The target was the anaerobic ribonucleoside-triphosphate reductase-activating protein from Bacillota.

Target sequence: MTDGKLSIQIAGVVPESVVDGPGLRAVVFFQGCPHHCPGCHNPETWDPRGGQRLSVDEVWRLLRYNPLLSGITLSGGEPLAQPEGALALARKARAAQGNVMIYTGYTWEEILRMPSPVIKELLKITALLVDGPFLEAEKEQRLPFRGSRNQRIIDVQASLGKECPVLWVPNGGIKHGLATGGE

Starting minibinder, 63 residues: MSYIVENFKEIYDKFVKRYPELAKELPKDYPEGADEMTDEEFLEKAYEIVKLMAKLYDEYEAR

Structure prediction before any mutation:
């Protein structure tokens, strides 16, 4: 909210996605990625000098966020390489009563060891985290919201303060929303 | 394929519950034969419906 003037490097946005998380998602694809996973679906996002430099407010306007959306998905290159921008977008989604989902090439364990207070604040308002790098040898196209078997969908709020992450289980029977976002 | 179908069903049902008068403009039958469709075919039809939902919402909000 207060950081709406912050600039971020963005590869693009997808205002309505059925495939980037539970429900209908507004997706932001960040530009810049240190992981460079072989077989990556978005290798054009690796170079931090690519894409567009936009303010958080400009990115938010491009999403055309509205009540039909369940939340925001932060994806692309590596959202945690721009943690202030990721947090600012996450806060906008939370203020609009949407939940937050993040794709990252870092593992949960690596993230917990990071000394960043910004990332700690981001986790406090994040519902789902897909962690881990894409591994071509583990590729599996039928996995919900994941590209390879090593990646996990983590229920962040259930996992904070625990020794091991709590994995999110897709509900085969339709239930009311995710653990966060008031859904 | 099944997680995409279930995800879209949740989106559709939520729209119907929240905006029942607008939902009258949607196809009455959610795409039949989803088991016979590829994921790509299903998503194409699903996104047509999502675009209609967005259009209906925008027109409603503009009133």
């Amino acid at each position: 909210m207060t950081d709406g003037k912050l600039s971020i490097q963005i590869a693009g946005v997808v205002p309505e996605s059925v495939v980037d998380g539970p429900g209908l998602r507004a997706v932001v694809f960040f530009q810049g990625c240190p992981h460079h996973c072989p077989g990556c679906h978005n290798p054009e996002t690796w170079d931090p000098r690519g894409g567009q430099r936009l303010s958080v407010d400009e990115v938010w306007r491009l999403l055309r966020y509205n009540p039909l959306l369940s939340g925001i998905t932060l994806s692309g290159g590596e959202p945690l390489a721009q943690p202030e921008g990721a947090l600012a977008l996450a806060r906008k989604a939370r203020a609009a009563q949407g939940n937050v989902m993040i794709y990252t090439g870092y593992t949960w364990e690596e993230i917990l060891r990071m000394p960043s207070p910004v990332i700690k604040e981001l986790l406090k308002i994040t519902a789902l985290l897909v962690d881990g790098p894409f591994l071509e040898a583990e590729k599996e196209q039928r996995l919900p919201f994941r590209g390879s078997r090593n990646q996990r969908i983590i229920d962040v709020q259930a996992s904070l303060g625990k020794e091991c992450p709590v994995l999110w289980v897709p509900n085969g029977g339709i239930k009311h929303g995710l653990a966060t976002g008031g859904e | 394929m099944s997680y995409i179908v279930e995800n879209f069903k949740e989106i559709y049902d939520k729209f119907v519950k929240r905006y029942p008068e607008l939902a009258k403009e949607l196809p009455k039958d959610y795409p039949e034969g989803a088991d016979e469709m590829t994921d790509e075919e299903f998503l194409e039809k699903a996104y047509e419906i999502v675009k209609l939902m967005a259009k209906l919402y925008d027109e409603y909000e503009a009133r």

All structures and changes in binding described here were predicted by computation, and none was measured.

Round 1 made the replacements Tyr3Trp and Glu10Ala in the binder's first helix, and the predicted effect was positive. Tyr3 had rested against the target loop at Leu143, Pro144 and Phe145. Tryptophan kept those partners and also reached the target's Val19, while the binder's Asn7 stopped packing against target Gly23. Glu10 had only grazed the target's Lys175, and alanine had no lasting contact. The added nonpolar contact may have helped, but neither replacement was tested alone. Both went into the baseline, the best design so far.

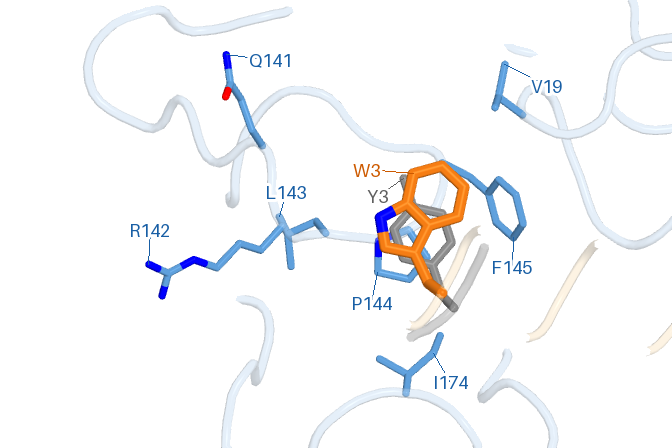
Tyr3Trp, with the old side chain in gray, the new one in orange and target residues, including Val19, Leu143, Pro144 and Phe145, in blue. In every panel, a dashed line is a polar contact in that particular model; the text follows the consensus of the predictions, so the two can differ.

Round 2 tried Asn7Ile with Arg18Phe and scored far below the baseline. Asn7 had hydrogen-bonded to the target backbone at Val18, Gly21 and Gly23, and Arg18 to the backbone of target Pro67. The model could not place the variant reliably, so its contacts were unknown. Neither new side chain can form such bonds, and leaving the loop backbone without polar partners probably contributed to the drop.

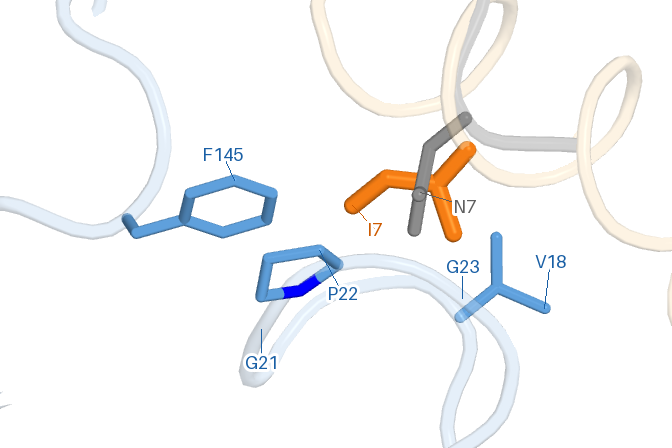
Asn7Ile, overlaid on the earlier design's pose, beside target Val18, Gly21, Pro22 and Gly23.

Asp13Glu, in round 3, left predicted binding essentially unchanged and was not kept. Neither side chain engaged the target steadily from this spot in the first helix. With the charge preserved, an extra methylene presumably had little to affect.

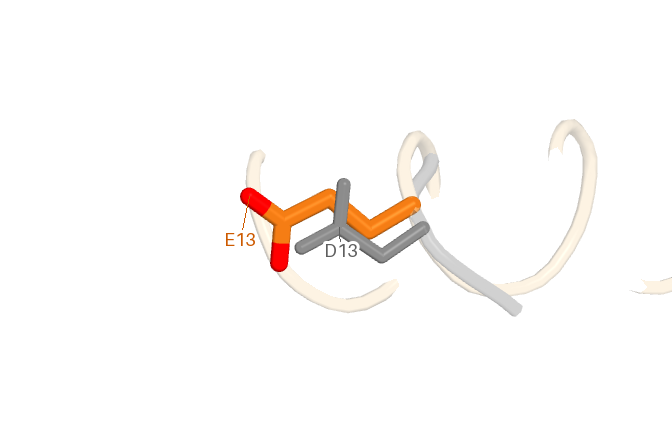
Asp13Glu, with no target residue near enough to draw.

In round 4, Glu6Phe and Tyr19Gln made the design much less likely to bind, by the model. Glu6 had only brushed the target's Ile174, whereas Tyr19, in the loop after the first helix, had lain against target Leu68. No dependable bound arrangement emerged for the variant. Glutamine may have been a poor substitute for an aromatic ring against leucine, though the new phenylalanine could also have been responsible.

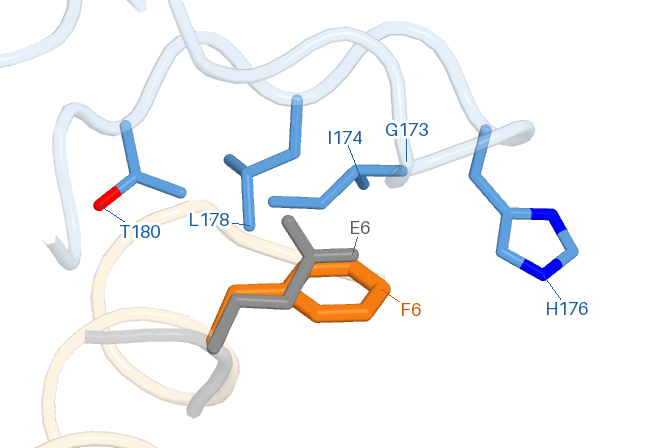
Glu6Phe, shown with target Gly173, Ile174, His176, Leu178 and Thr180.

Round 5 put Tyr47Arg and Val50Ala into the third helix, a pair expected to reduce affinity sharply. Tyr47 had packed against the target's Ser17 and Val18 and hydrogen-bonded to the Val18 backbone, while arginine merely skimmed target Val19. Val50 had sat against target Glu16 and Leu24, which the shorter alanine hardly reached. The binder's Ala54 and Tyr57 picked up contacts, but its Arg18 lost the bond to target Pro67 and its Leu43 came away from target Val18. The helix seemed to have lost its close fit to this loop.

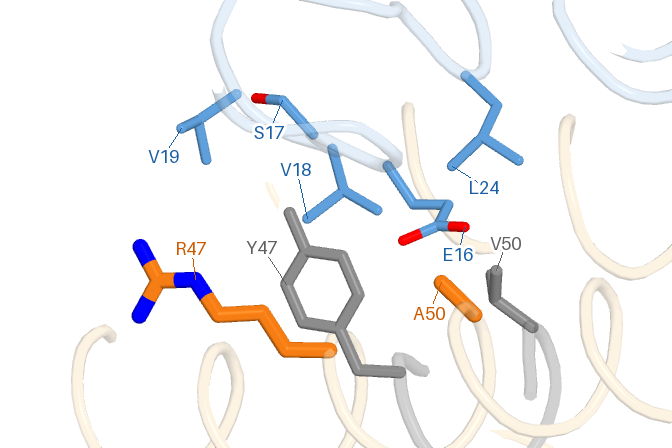
Tyr47Arg and Val50Ala, facing target Glu16, Ser17, Val18, Val19 and Leu24.

Round 6 combined Ile4Leu with Leu43Glu, and the predicted effect was negative. The binder's Ile4 had packed against target Val19, but leucine made only glancing contact there. Leu43 had covered both Val18 and Val19 of the target, and glutamate retained only Val19. The binder's Arg18 again lost its backbone bond, although its Lys14 gained one to target Thr180. A carboxylate is a poor neighbor for valines, so both charge and altered shape were plausible causes.

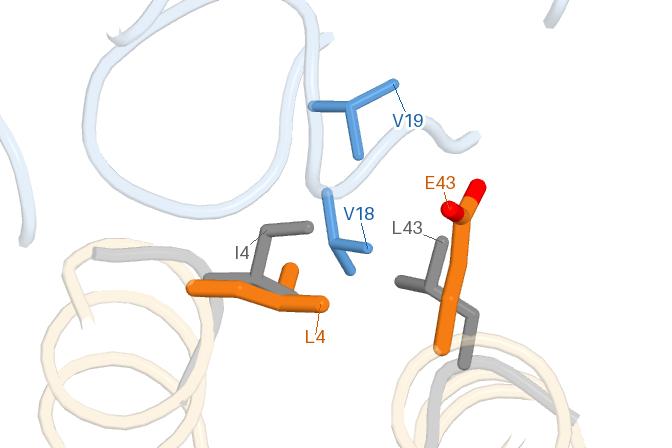
Leu43Glu and Ile4Leu, next to target Val18 and Val19.

Ile4Phe and Glu6Asp, the pair in round 7, scored below the baseline. Despite its size, phenylalanine only grazed the target's Val18 and Val19, giving up isoleucine's firmer contact with Val19. Aspartate lost the faint touch on target Ile174, and the binder's Leu43 slipped off target Val18. Together with round 6, this suggested that shape mattered at position 4 as well as hydrophobicity.

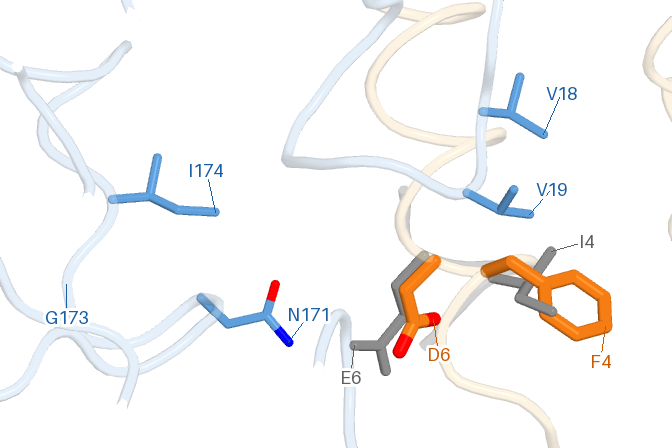
Ile4Phe and Glu6Asp, with target Val18, Val19, Asn171, Gly173 and Ile174.

Round 8 introduced Ala54Val and Asp58Glu in the third helix, and the model judged the result more likely to bind. Ala54 had scarcely reached the target's Glu16 and Leu68, whereas valine settled against Glu16. Position 58 had no stable contact before or after. Elsewhere, the binder's Asn7 regained its packing against target Gly23, and its Lys14 bonded to the backbone of target Pro67 and leaned on target Thr180. Valine may have filled a small gap beside the glutamate, whose side chain has a nonpolar stem, but its share was not isolated. Both replacements joined the baseline.

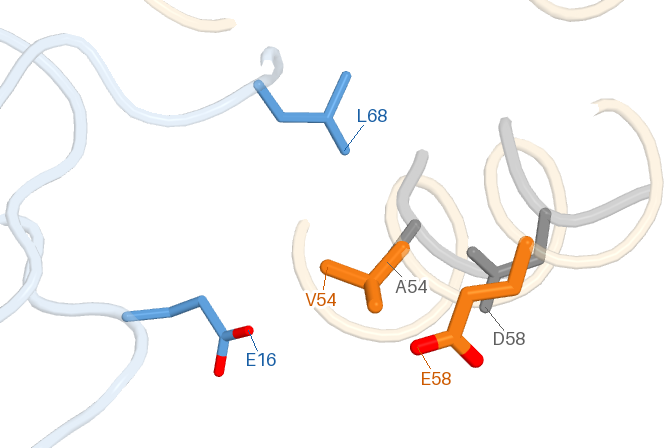
Ala54Val and Asp58Glu, shown with target Glu16 and Leu68.

Round 9 tested Arg18Lys alone, which scored about level with the baseline and was not adopted. In this baseline Arg18 made only slight contact with the target's Pro67, and lysine did the same. One long, positively charged side chain apparently served as well as the other.

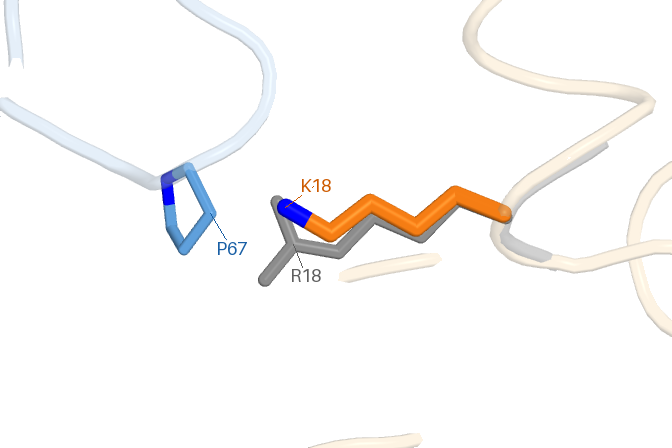
Arg18Lys beside target Pro67.

For Leu43Phe and Val50Thr in round 10, the predicted effect was strongly negative. Both positions kept their target partners: Val18 and Val19 for residue 43, Glu16 and Leu24 for residue 50. What disappeared were the contacts that the binder's Asn7 and Lys14 had gained in round 8. A bulkier ring or a hydroxyl in place of a methyl could have disturbed a snug fit, but the contacts did not explain so large a drop.

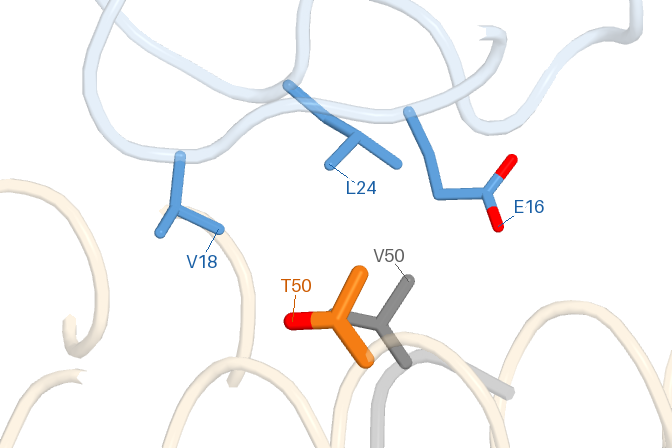
Val50Thr among target Glu16, Val18 and Leu24.

Lys45Leu, in round 11, made no appreciable difference to expected affinity, and the baseline stayed as it was. Neither residue at this third-helix position held on to the target. The same Asn7 and Lys14 contacts vanished from the binder as in round 10, this time at no evident cost, which argued against blaming them for that result.

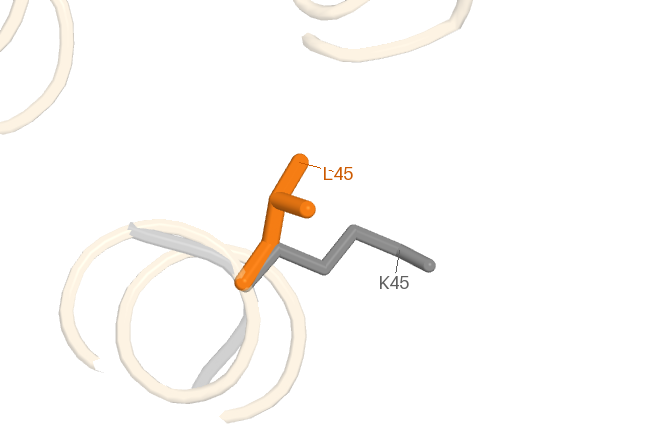
Lys45Leu, with no target residue within drawing range.

Round 12 paired Arg18Trp with Tyr57Ser and was expected to reduce affinity. Tryptophan lay more fully against the target's Pro67 than arginine had. However, Tyr57 had spanned target Asn66, Pro67 and Leu68, and serine held none of them. The binder's Tyr19 also left Leu68, while its Lys14 gained a bond to that residue's backbone. Losing aromatic cover over this loop probably outweighed the gains, although the two replacements could not be separated.

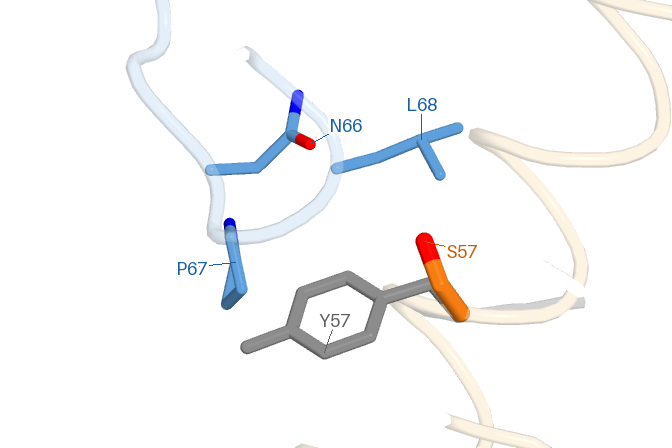
Tyr57Ser, opposite target Asn66, Pro67 and Leu68.

Pro31Leu, in round 13, scored above the baseline and was carried forward. The position lay in a binder loop, and neither proline nor leucine had a persistent target contact. The binder's Phe8 now packed against target Val18, while the Asn7 and Lys14 contacts gained in round 8 dropped away. As the sole replacement, Pro31Leu earned the credit, but its action appeared indirect. Removing proline's backbone restriction may have let the helices settle differently, which the contacts alone could not establish.

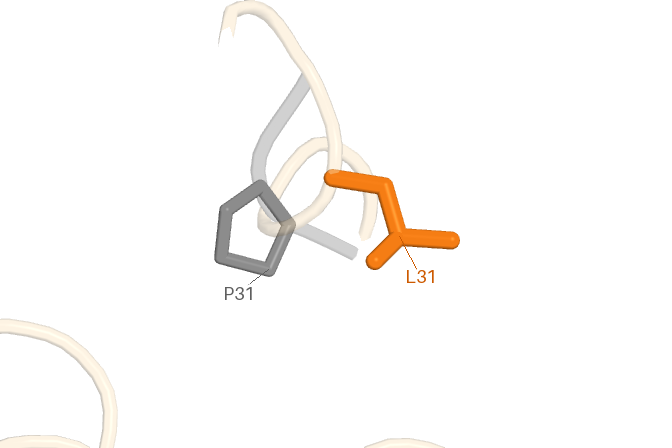
Pro31Leu, with no target residue close enough to appear.

With Ile11Lys and Val54Ala, the round 14 design was far less likely to bind, by the model. The binder's Ile11 had nestled among target Val18, Gly23 and Leu24, and Val54 had rested on target Glu16. The variant's position on the target was too uncertain to interpret. Since earlier baselines had docked with alanine at 54, suspicion fell mainly on lysine, which would bring a charge into a largely nonpolar patch.

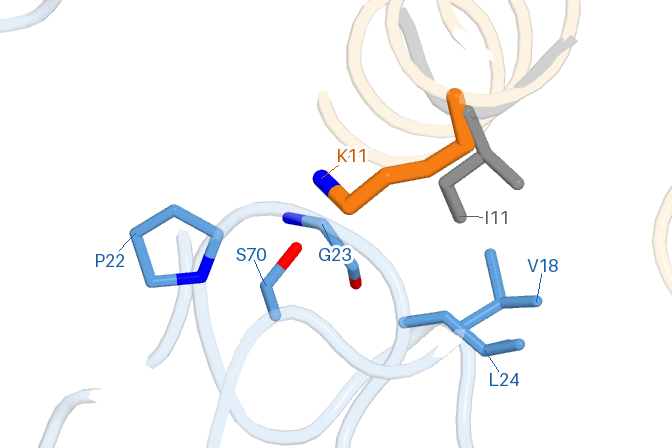
Ile11Lys, superimposed on the earlier design's pose, with target Val18, Pro22, Gly23, Leu24 and Ser70.

Round 15 brought Trp3Ile and Glu61Lys, with a roughly neutral predicted effect, and neither was retained. Isoleucine kept contact with the target's Pro144 and Phe145, gave up its Val19 and Leu143, and found its Pro170. Position 61 had no settled contact with either charge. Unless the two effects cancelled, position 3 could use a smaller nonpolar side chain, a reason not to credit round 1 simply to tryptophan's size.

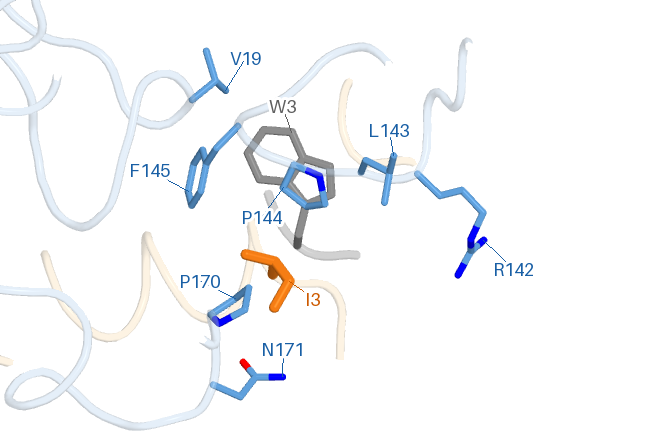
Trp3Ile, with target residues including Val19, Leu143, Pro144, Phe145 and Pro170.

Tyr19Trp and Val50Pro followed in round 16 and were expected to reduce affinity greatly. Tryptophan kept tyrosine's contact with target Leu68 and added Pro67, and the binder's Glu58 formed a salt bridge with target Arg64. Proline, however, only brushed target Val18 and Leu24, where valine had packed against Glu16 and Leu24. The binder's nearby Tyr47 lost both its contact with target Ser17 and its bond to the Val18 backbone. Proline lacks the amide hydrogen that a helix relies on, so distortion of the third helix was a likely cause.

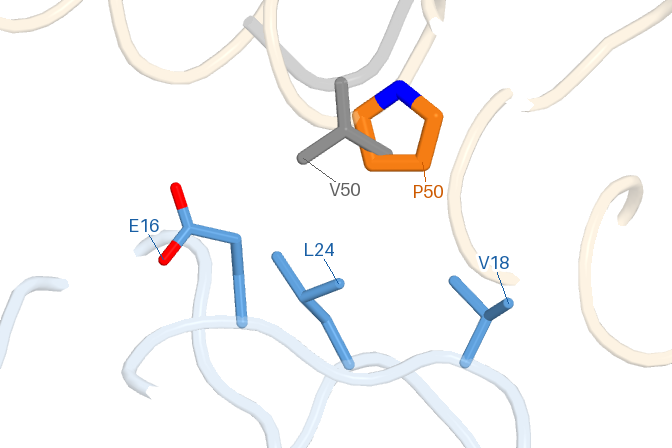
Val50Pro, facing target Glu16, Val18 and Leu24.

Round 17 combined Ile4Phe with Met53Leu and scored below the baseline. Position 53 touched the target's Leu68 only lightly with either side chain. As in round 7, phenylalanine traded isoleucine's packing against target Val19 for marginal contacts, and the binder's Leu43 lost target Val18. The same pattern with a different companion pointed toward Ile4Phe, though it was never tried alone.

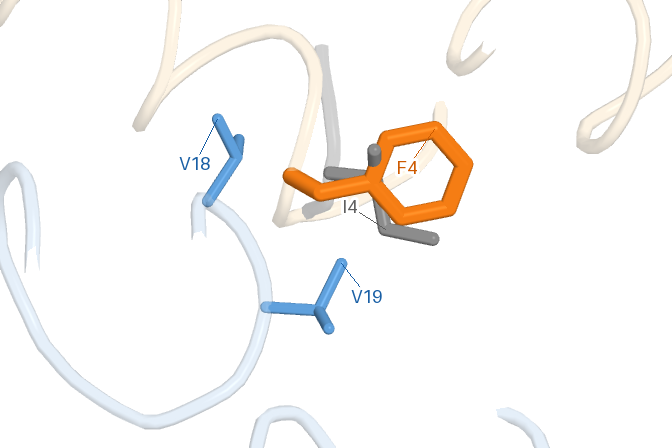
Ile4Phe alongside target Val18 and Val19.

The best design overall was the baseline from round 13, which carried Tyr3Trp, Glu10Ala, Pro31Leu, Ala54Val and Asp58Glu. By the model, it was far more likely to bind than the starting design, and its interface was predicted with confidence.

Final sequence: MSWIVENFKAIYDKFVKRYPELAKELPKDYLEGADEMTDEEFLEKAYEIVKLMVKLYEEYEAR

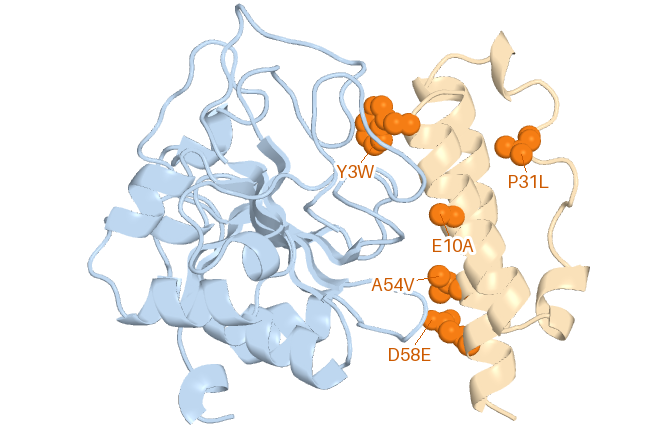
The whole final complex, with the target in pale blue, the binder in pale orange and side chains that differ from the start as orange spheres.

The predictions favored a binder that surrounded the target loop from Glu16 to Leu24 with well-fitted nonpolar side chains: Ile4, Phe8 and Ile11 from the first helix, and Leu43, Val50 and Val54 from the third. Among these, the binder's Asn7 and Tyr47 supplied hydrogen bonds to the loop's backbone. The binder's aromatic Phe15, Tyr19 and Tyr57 covered the target patch at Pro67 and Leu68, where arginine or lysine served at binder position 18. Against target Pro144 and Phe145, tryptophan or isoleucine appeared acceptable at binder position 3.

Designs fared worse in the model when they had charge at binder positions 11, 43 or 47, leucine or phenylalanine at 4, or alanine, threonine or proline at 50. The same held when they lost Asn7 or the rings at 19 and 57. All of these warnings came from paired replacements, so they remained inferences. Away from the interface, replacements at 13 and 45 changed little, while the predictions preferred leucine to proline in the binder's loop at 31.